Changing a nanobody against the S1 motif domain of Helicobacter pylori bS1

The target is an S1 motif domain of small ribosomal subunit protein bS1 from Helicobacter pylori.

Target sequence: DSVIQGKVVSIKDFGVFINADGIDVLIKNEDLNPLKKDEIKIGQEITCVVVAIEKSNNKVRASVH

Starting nanobody, numbered sequentially along the chain: QVQLVESGGGLVQAGGSLRLSCGASGTISSMLVMGWYRQASGKQRELVASIYSNGNLLYADSVKGRFTISRDNAKNTVYLQMNSLKPEDTAVYYCKATRRDRGGIVKYWGQGTQVTVSS

Predicted structure:
Amino acid sequence: DSVIQGKVVSIKDFGVFINADGIDVLIKNEDLNPLKKDEIKIGQEITCVVVAIEKSNNKVRASVH
Amino acid sequence: QVQLVESGGGLVQAGGSLRLSCGASGTISSMLVMGWYRQASGKQRELVASIYSNGNLLYADSVKGRFTISRDNAKNTVYLQMNSLKPEDTAVYYCKATRRDRGGIVKYWGQGTQVTVSS
């Protein structure tokens, strides 16, 4: 649960959303390094570490590093 | 508390190889991700390679095909095998480990080991 893998579903100016087993997970721009945002594609698999869970909106934030 | 200690750095000619080791005072099997970072003089620290607890790997583009990260839980050690070294690989290499603790994510850094690649 603390290490997750998901597919990119959207790319925003502030980060990238991945979907891991039906859960949307935000990776902010500063948490993507060394992945280069301009080379990330929809459907790409990304492995990351859960850093926070925001209960108010049921959102998960993660970091590649 | 976990302490990380790097070893294996040194001076090597371009095209050569080095193997870095990162020994941990606590078990590495509980780490969510372990990795190697490097910092060249006058530059920001950058991630080189990571190994996640699920076995997945991540490499910086600049080292793909030349460097291999691995771990040995029995020896409580993470390795970076560096082949086909180039002068631009010259940097201080740091080991990092990330663990979830009761209060959240905890990150540990080693002291660094110098790698110098001469042309």

None of these nanobodies was made or assayed, and all structures and binding effects are predictions.

1. The first candidate changed the binder's Asn54 to Phe and Asn56 to Pro, both in CDR2. Asn54 had rested against target Val3, while Asn56 hydrogen-bonded to target Gln5 and Thr47. The model expected binding to fall sharply and found no reliable pose. Proline cannot replace those bonds and may have strained the loop.

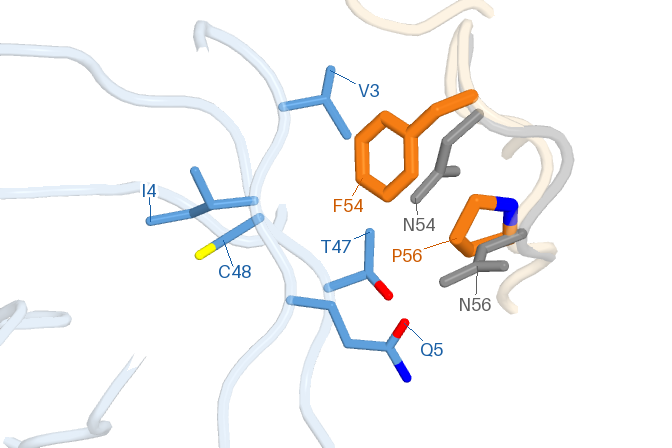
Asn54 to Phe and Asn56 to Pro, overlaid on the parent pose near target Val3, Gln5 and Thr47, with old side chains gray, new ones orange and target residues blue. Here and below, any dashes link polar atoms that lie close in one sampled model; the description keeps to bonds found in a majority of the models.

2. Next came Val33 to Gln in CDR1 and Tyr52 to Phe in CDR2. Val33 had grazed target Val49; Tyr52 lay against target Val3 and Thr47 and hydrogen-bonded to the backbone of Thr47 and Val64. In short, binding was likely worse. Gln33 reached the target's Val64 backbone and Phe52 packed more widely, but this apparently did not repay the lost tyrosine bonds.

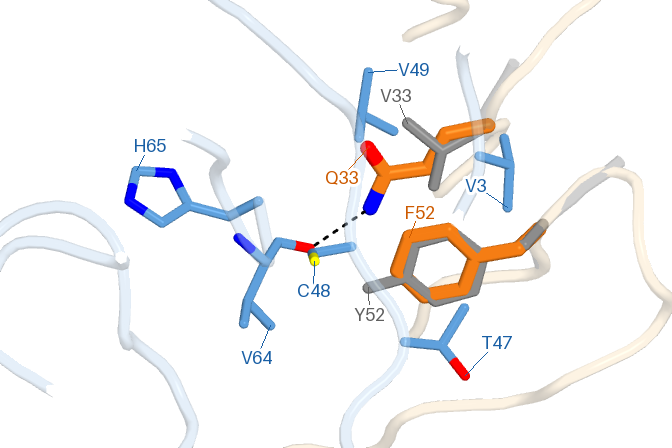
Val33 to Gln and Tyr52 to Phe beside target Thr47, Val49 and Val64.

3. This candidate combined Leu58 to Phe in CDR2 with Arg100 to Gly in CDR3. Leu58 had touched target Leu35, and Arg100 hydrogen-bonded to target Ser2 and the Val50 backbone. It behaved in the model as a badly compromised binder, without a dependable pose. Losing arginine's bonds or crowding Leu35 could each explain that.

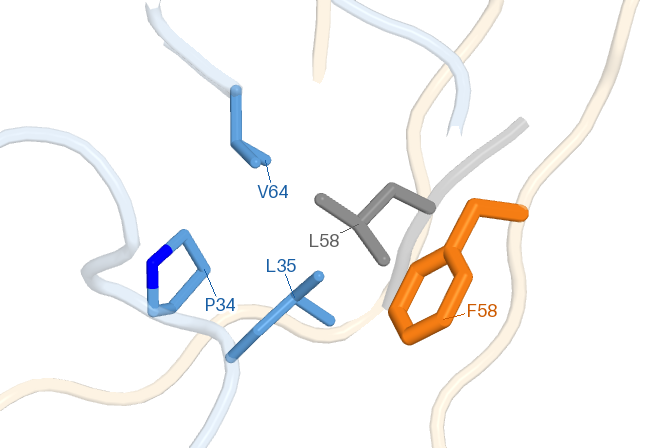
Leu58 to Phe near target Pro34 and Leu35.

4. Leu32 to Ile in CDR1 was paired with Tyr52 to Phe. Leu32 had sat against target Ser2, Val3 and Val49, which overlapped the patch under Tyr52. Predicted affinity came out far behind the parent sequence, and the pose was uncertain. Reshaping one contact while removing the neighboring hydroxyl may have compounded the damage.

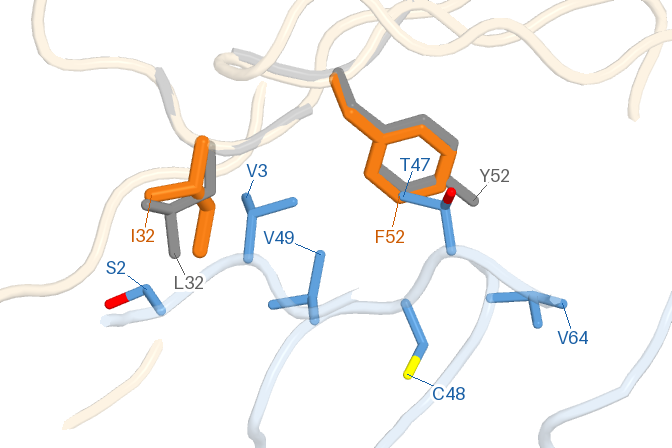
Leu32 to Ile and Tyr52 to Phe around target Ser2, Val3, Thr47 and Val49.

5. Consider Arg100 to Trp with Lys107 to Gln, both in CDR3. Arg100 had bonded to target Ser2 and Val50, while Lys107 only brushed target His65. The pair greatly worsened predicted binding and gave no trustworthy pose. A rigid indole probably could not reproduce arginine's bonds, though the glutamine may have contributed.

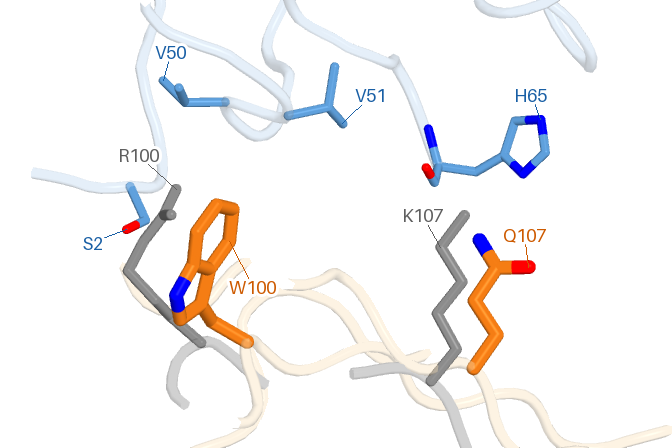
Arg100 to Trp and Lys107 to Gln near target Ser2, Val50 and His65.

6. Leu32 to Gln and Tyr52 to Leu replaced two residues that had both leaned on target Val3. The model flagged the candidate as probably much looser than the parent sequence and could not place it with confidence. A polar amide likely suited the valines poorly, and leucine lacked tyrosine's ring and hydroxyl.

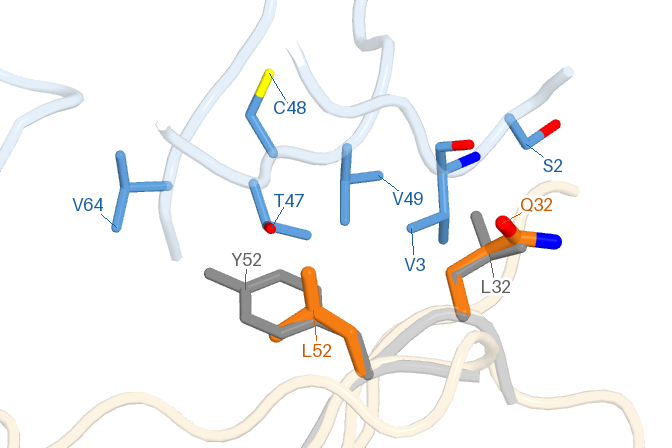
Leu32 to Gln and Tyr52 to Leu, overlaid on the parent pose near target Val3, Thr47 and Val49.

7. In CDR3, Arg99 to Gln accompanied Ile105 to Leu. Arg99 had no lasting target contact, and Ile105 skimmed target Val49, Val50 and Val51. The model expected binding to rise, and both changes entered the parent sequence. Leu105 settled onto Val49 and Val51, and the binder's Lys107 gained a bond to the target's His65 backbone. Leucine's shape plausibly fitted the valines better, although Gln99, still out of steady contact, might have helped indirectly.

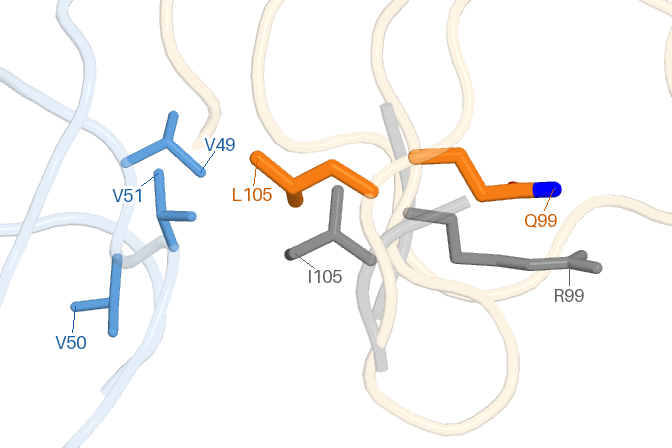
Arg99 to Gln and Ile105 to Leu, with target Val49, Val50 and Val51.

8. Leu32 to Asn and Leu105 to Gly altered two leucines that had shared target Val49. The verdict was likely much worse binding. Asn32 kept only Val49, Gly105 lost steady contact, and the binder's Arg100 and Lys107 lost bonds to target Ser2 and His65. New packing elsewhere apparently could not replace that hydrophobic cover.

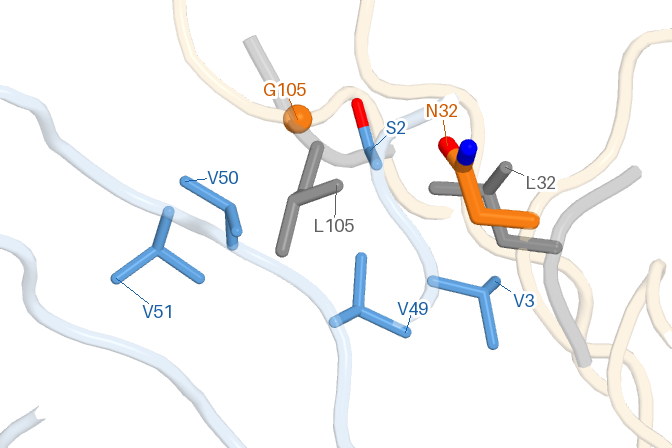
Leu32 to Asn and Leu105 to Gly near target Val3, Val49 and Val51.

9. Val33 to Ile came with Leu57 to Thr in CDR2. Val33 had scarcely reached target Val49, and Leu57 made no consistent contact. The candidate behaved as an improved binder in the model and became the parent sequence. Ile33 packed against target Val49 and His65, and Tyr52 gained target Cys48, though Leu32 slipped off target Val3 and Leu105 off Val51. The extra carbon may have filled a gap, but its effect was not separated from that of Thr57, which stayed out of contact.

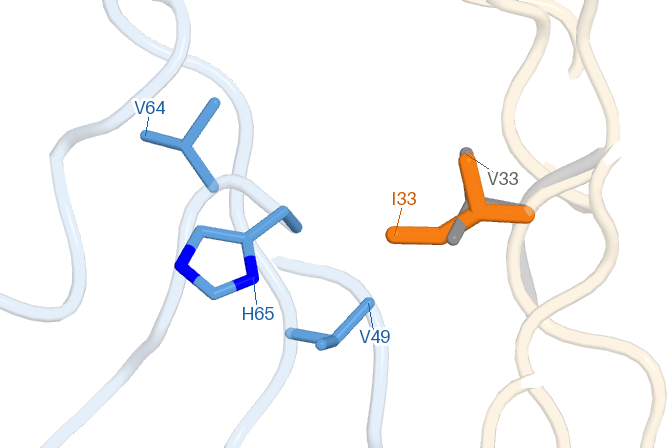
Val33 to Ile beside target Val49, Val64 and His65.

10. Asn56 to Leu was combined with Thr98 to Leu in CDR3. Asn56 had bonded to target Gln5 and Thr47, and Thr98 lightly touched target His65. Computed affinity came out far behind the parent sequence, with no reliable pose. Leucine resembles asparagine in size but its side chain cannot hydrogen-bond, a plausible cause.

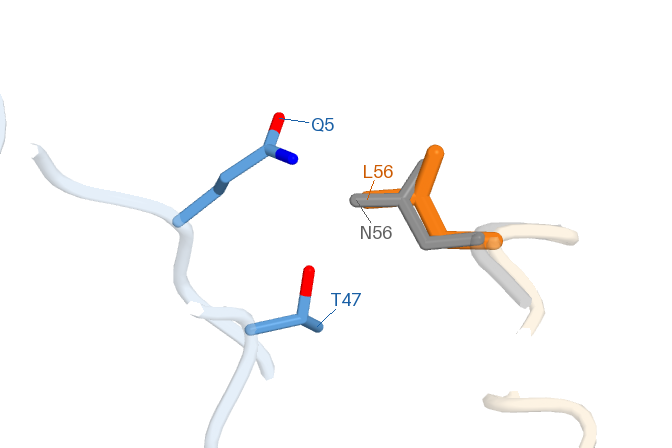
Asn56 to Leu beside target Gln5 and Thr47.

11. Consider Lys107 to Arg alone. The lysine had packed against target His65 and hydrogen-bonded to it. This change improved predicted binding and joined the parent sequence. Arg107 lay against His65, bonded to its backbone and added a bond to target Ser63. The broader guanidinium group probably let one side chain bridge both residues.

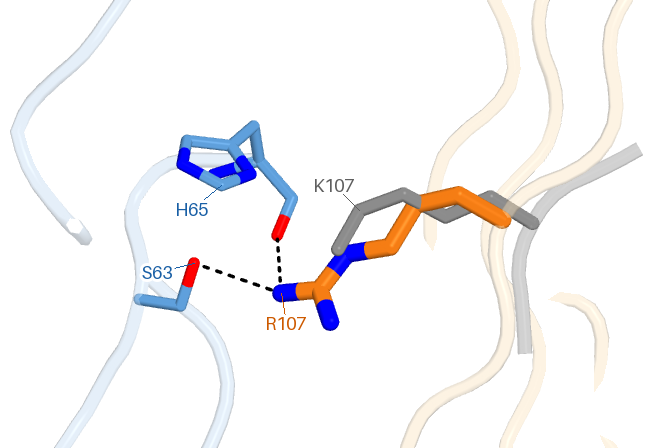
Lys107 to Arg with target Ser63 and His65.

12. Asn54 to Lys and Asn56 to Leu replaced the asparagines that had met target Val3, Gln5 and Thr47. The model flagged this candidate as probably far looser than the parent sequence. Lys54 still touched Val3 and Leu56 still touched Thr47, but the bonds to Gln5 and Thr47 vanished, suggesting that packing alone was insufficient there.

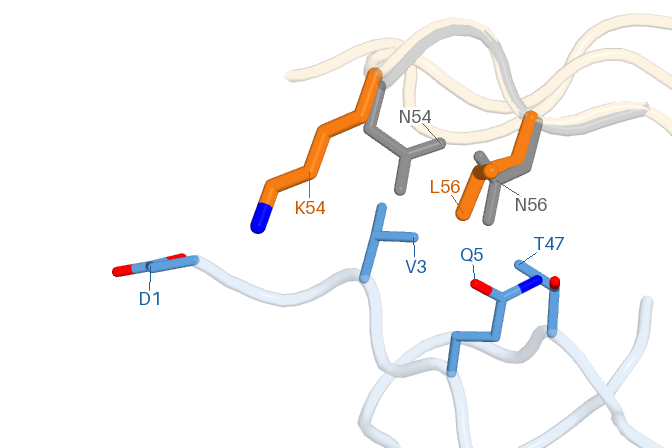
Asn54 to Lys and Asn56 to Leu near target Val3, Gln5 and Thr47.

13. Tyr52 to Leu was paired with Arg100 to Asn. Tyr52 had bonded to the target backbone at Thr47 and Val64, and Arg100 to target Ser2 and Val50. The model expected binding to fall steeply and offered no convincing pose. Leucine has no hydroxyl, and asparagine was probably too short to stand in for arginine.

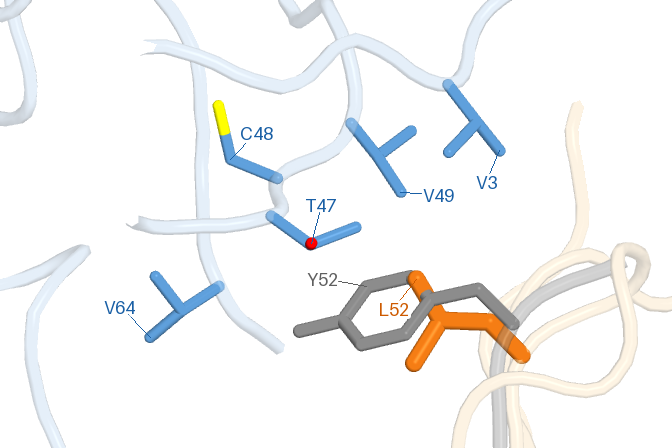
Tyr52 to Leu among target Val3, Thr47, Val49 and Val64.

14. Leu58 to Val came with Arg107 to Lys. Leu58 had contacted target Leu35, and Arg107 bridged target Ser63 and His65. In brief, binding was likely much worse. Val58 no longer held Leu35, Lys107 kept His65 but lost Ser63, and Asn56 stopped packing against target Thr47. Both replacements seemed to lack reach.

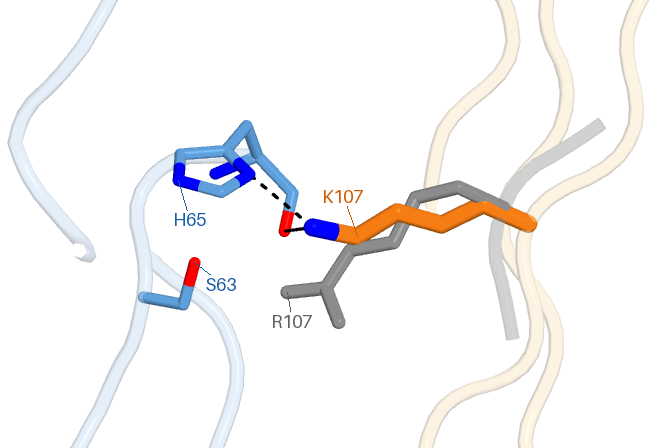
Arg107 to Lys with target Ser63 and His65.

15. In CDR2, Ser53 to Gln accompanied Leu58 to Tyr. Ser53 had grazed target Val3, while Leu58 rested on target Leu35. The candidate was modelled as a severely compromised binder. Gln53 and Tyr58 kept much the same contacts, which left the drop unexplained.

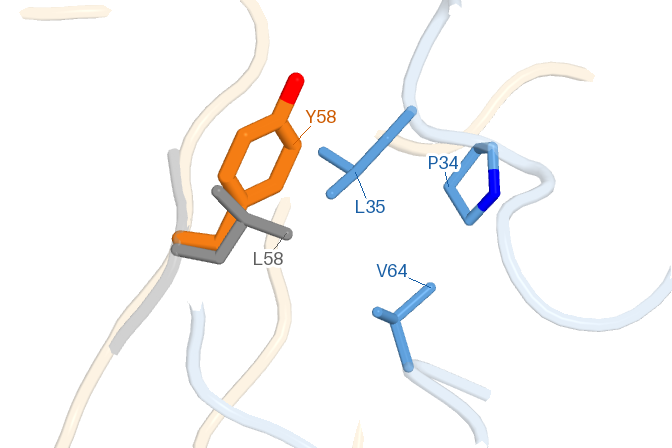
Leu58 to Tyr near target Pro34, Leu35 and Val64.

16. Leu32 to Tyr was combined with Leu105 to Thr. Leu32 had touched target Ser2 and Val49, and Leu105 was again lying on target Val49 and Val51. Predicted affinity came out far behind the parent sequence. Tyr32 added target Val3, but Thr105 barely met the valines, Tyr52 lost some packing and Arg100 lost its bond to target Val50. Threonine was probably too small and polar, and the new ring may have displaced its neighbors.

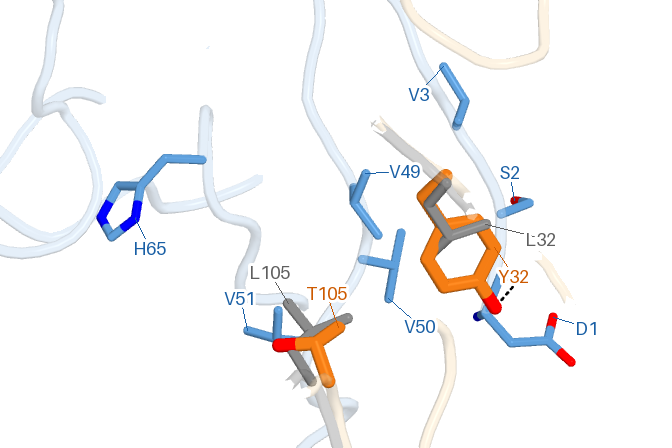
Leu32 to Tyr and Leu105 to Thr near target Ser2, Val3, Val49 and Val51.

17. Consider Leu32 to Tyr with Arg100 to Leu, at positions that had both touched target Ser2. Together they greatly worsened predicted binding. Tyr32 again reached target Val3 while Tyr52 lost target Cys48, and Leu100 made no stable contact. Losing arginine's hydrogen bonds likely mattered, though the tyrosine could have shared the blame.

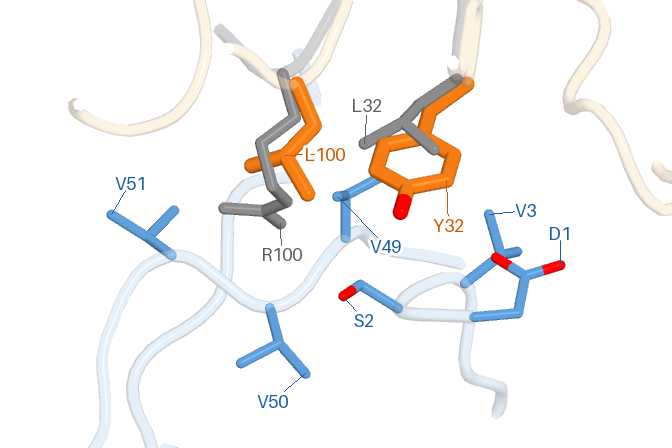
Leu32 to Tyr and Arg100 to Leu near target Ser2, Val3 and Val50.

18. Tyr52 to Val and Arg100 to Lys replaced residues that had gripped the target backbone at Thr47, Val64 and Val50. The model flagged the pair as probably much looser than the parent sequence. Val52 touched only target Val3 and Thr47, Lys100 bonded only to target Ser2, and Asn56 lost target Gln5. A new bond from the binder's Lys96 to target His65 apparently could not offset the missing backbone bonds.

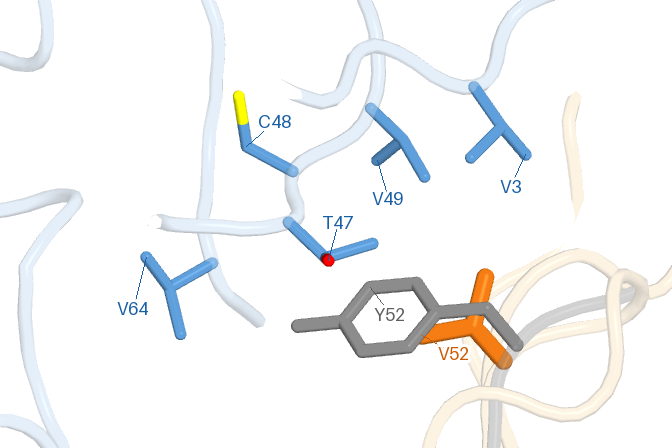
Tyr52 to Val near target Val3, Thr47 and Val64.

19. Leu32 to Ile was tried alone, where the leucine had met target Ser2 and Val49. The model expected binding to fall. Ile32 kept both contacts and added target Val3, so the contacts gave no explanation; branching nearer the backbone may have suited the loop less well.

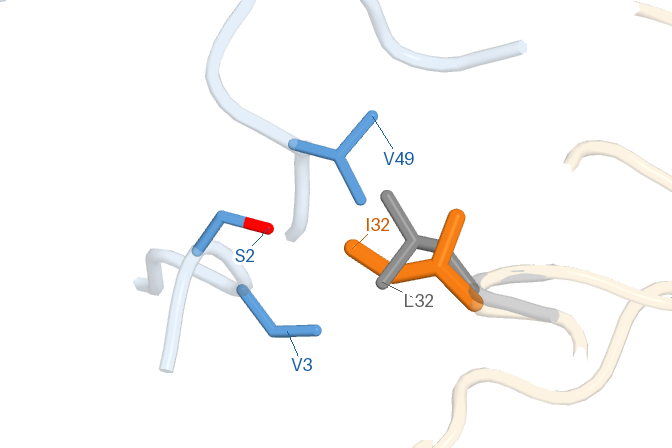
Leu32 to Ile beside target Ser2, Val3 and Val49.

The best design was candidate 11, carrying Val33 to Ile, Leu57 to Thr, Arg99 to Gln, Ile105 to Leu and Lys107 to Arg. It was predicted to bind far better than the starting nanobody, with a confidently modelled interface.

Final sequence: QVQLVESGGGLVQAGGSLRLSCGASGTISSMLIMGWYRQASGKQRELVASIYSNGNTLYADSVKGRFTISRDNAKNTVYLQMNSLKPEDTAVYYCKATQRDRGGLVRYWGQGTQVTVSS

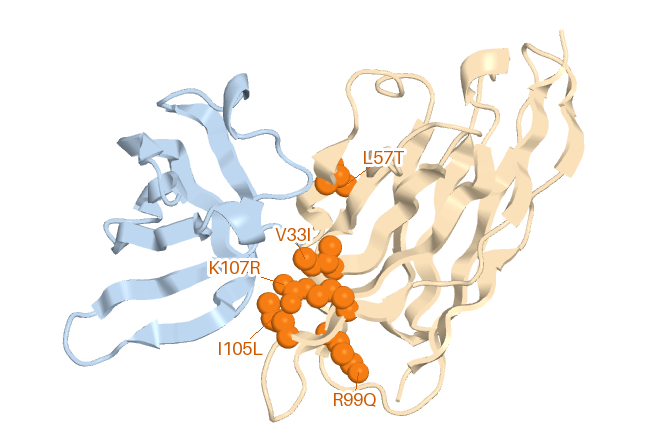
The final complex, with the target pale blue, the binder pale orange and side chains differing from the start as orange spheres.

The predictions favor aliphatic cover over the target's Val49 and Val51, supplied by the binder's Leu32, Ile33 and Leu105. The binder's Leu47 and Leu58 cover target Pro34 and Leu35, and its Asn54 rests on target Val3. They also favor keeping the binder's hydrogen-bonding side chains: Tyr52 for the target's Thr47 and Val64 backbone, Asn56 for Gln5 and Thr47, Arg100 for Ser2 and the Val50 backbone, and Arg107 for Ser63 and His65.

They argue against removing those polar groups, putting small residues at binder position 105, or replacing Leu32 or Leu58, even with similar side chains. Only Lys107 to Arg and Leu32 to Ile were tried singly, so the other preferences are inferred from paired changes and modelled contacts.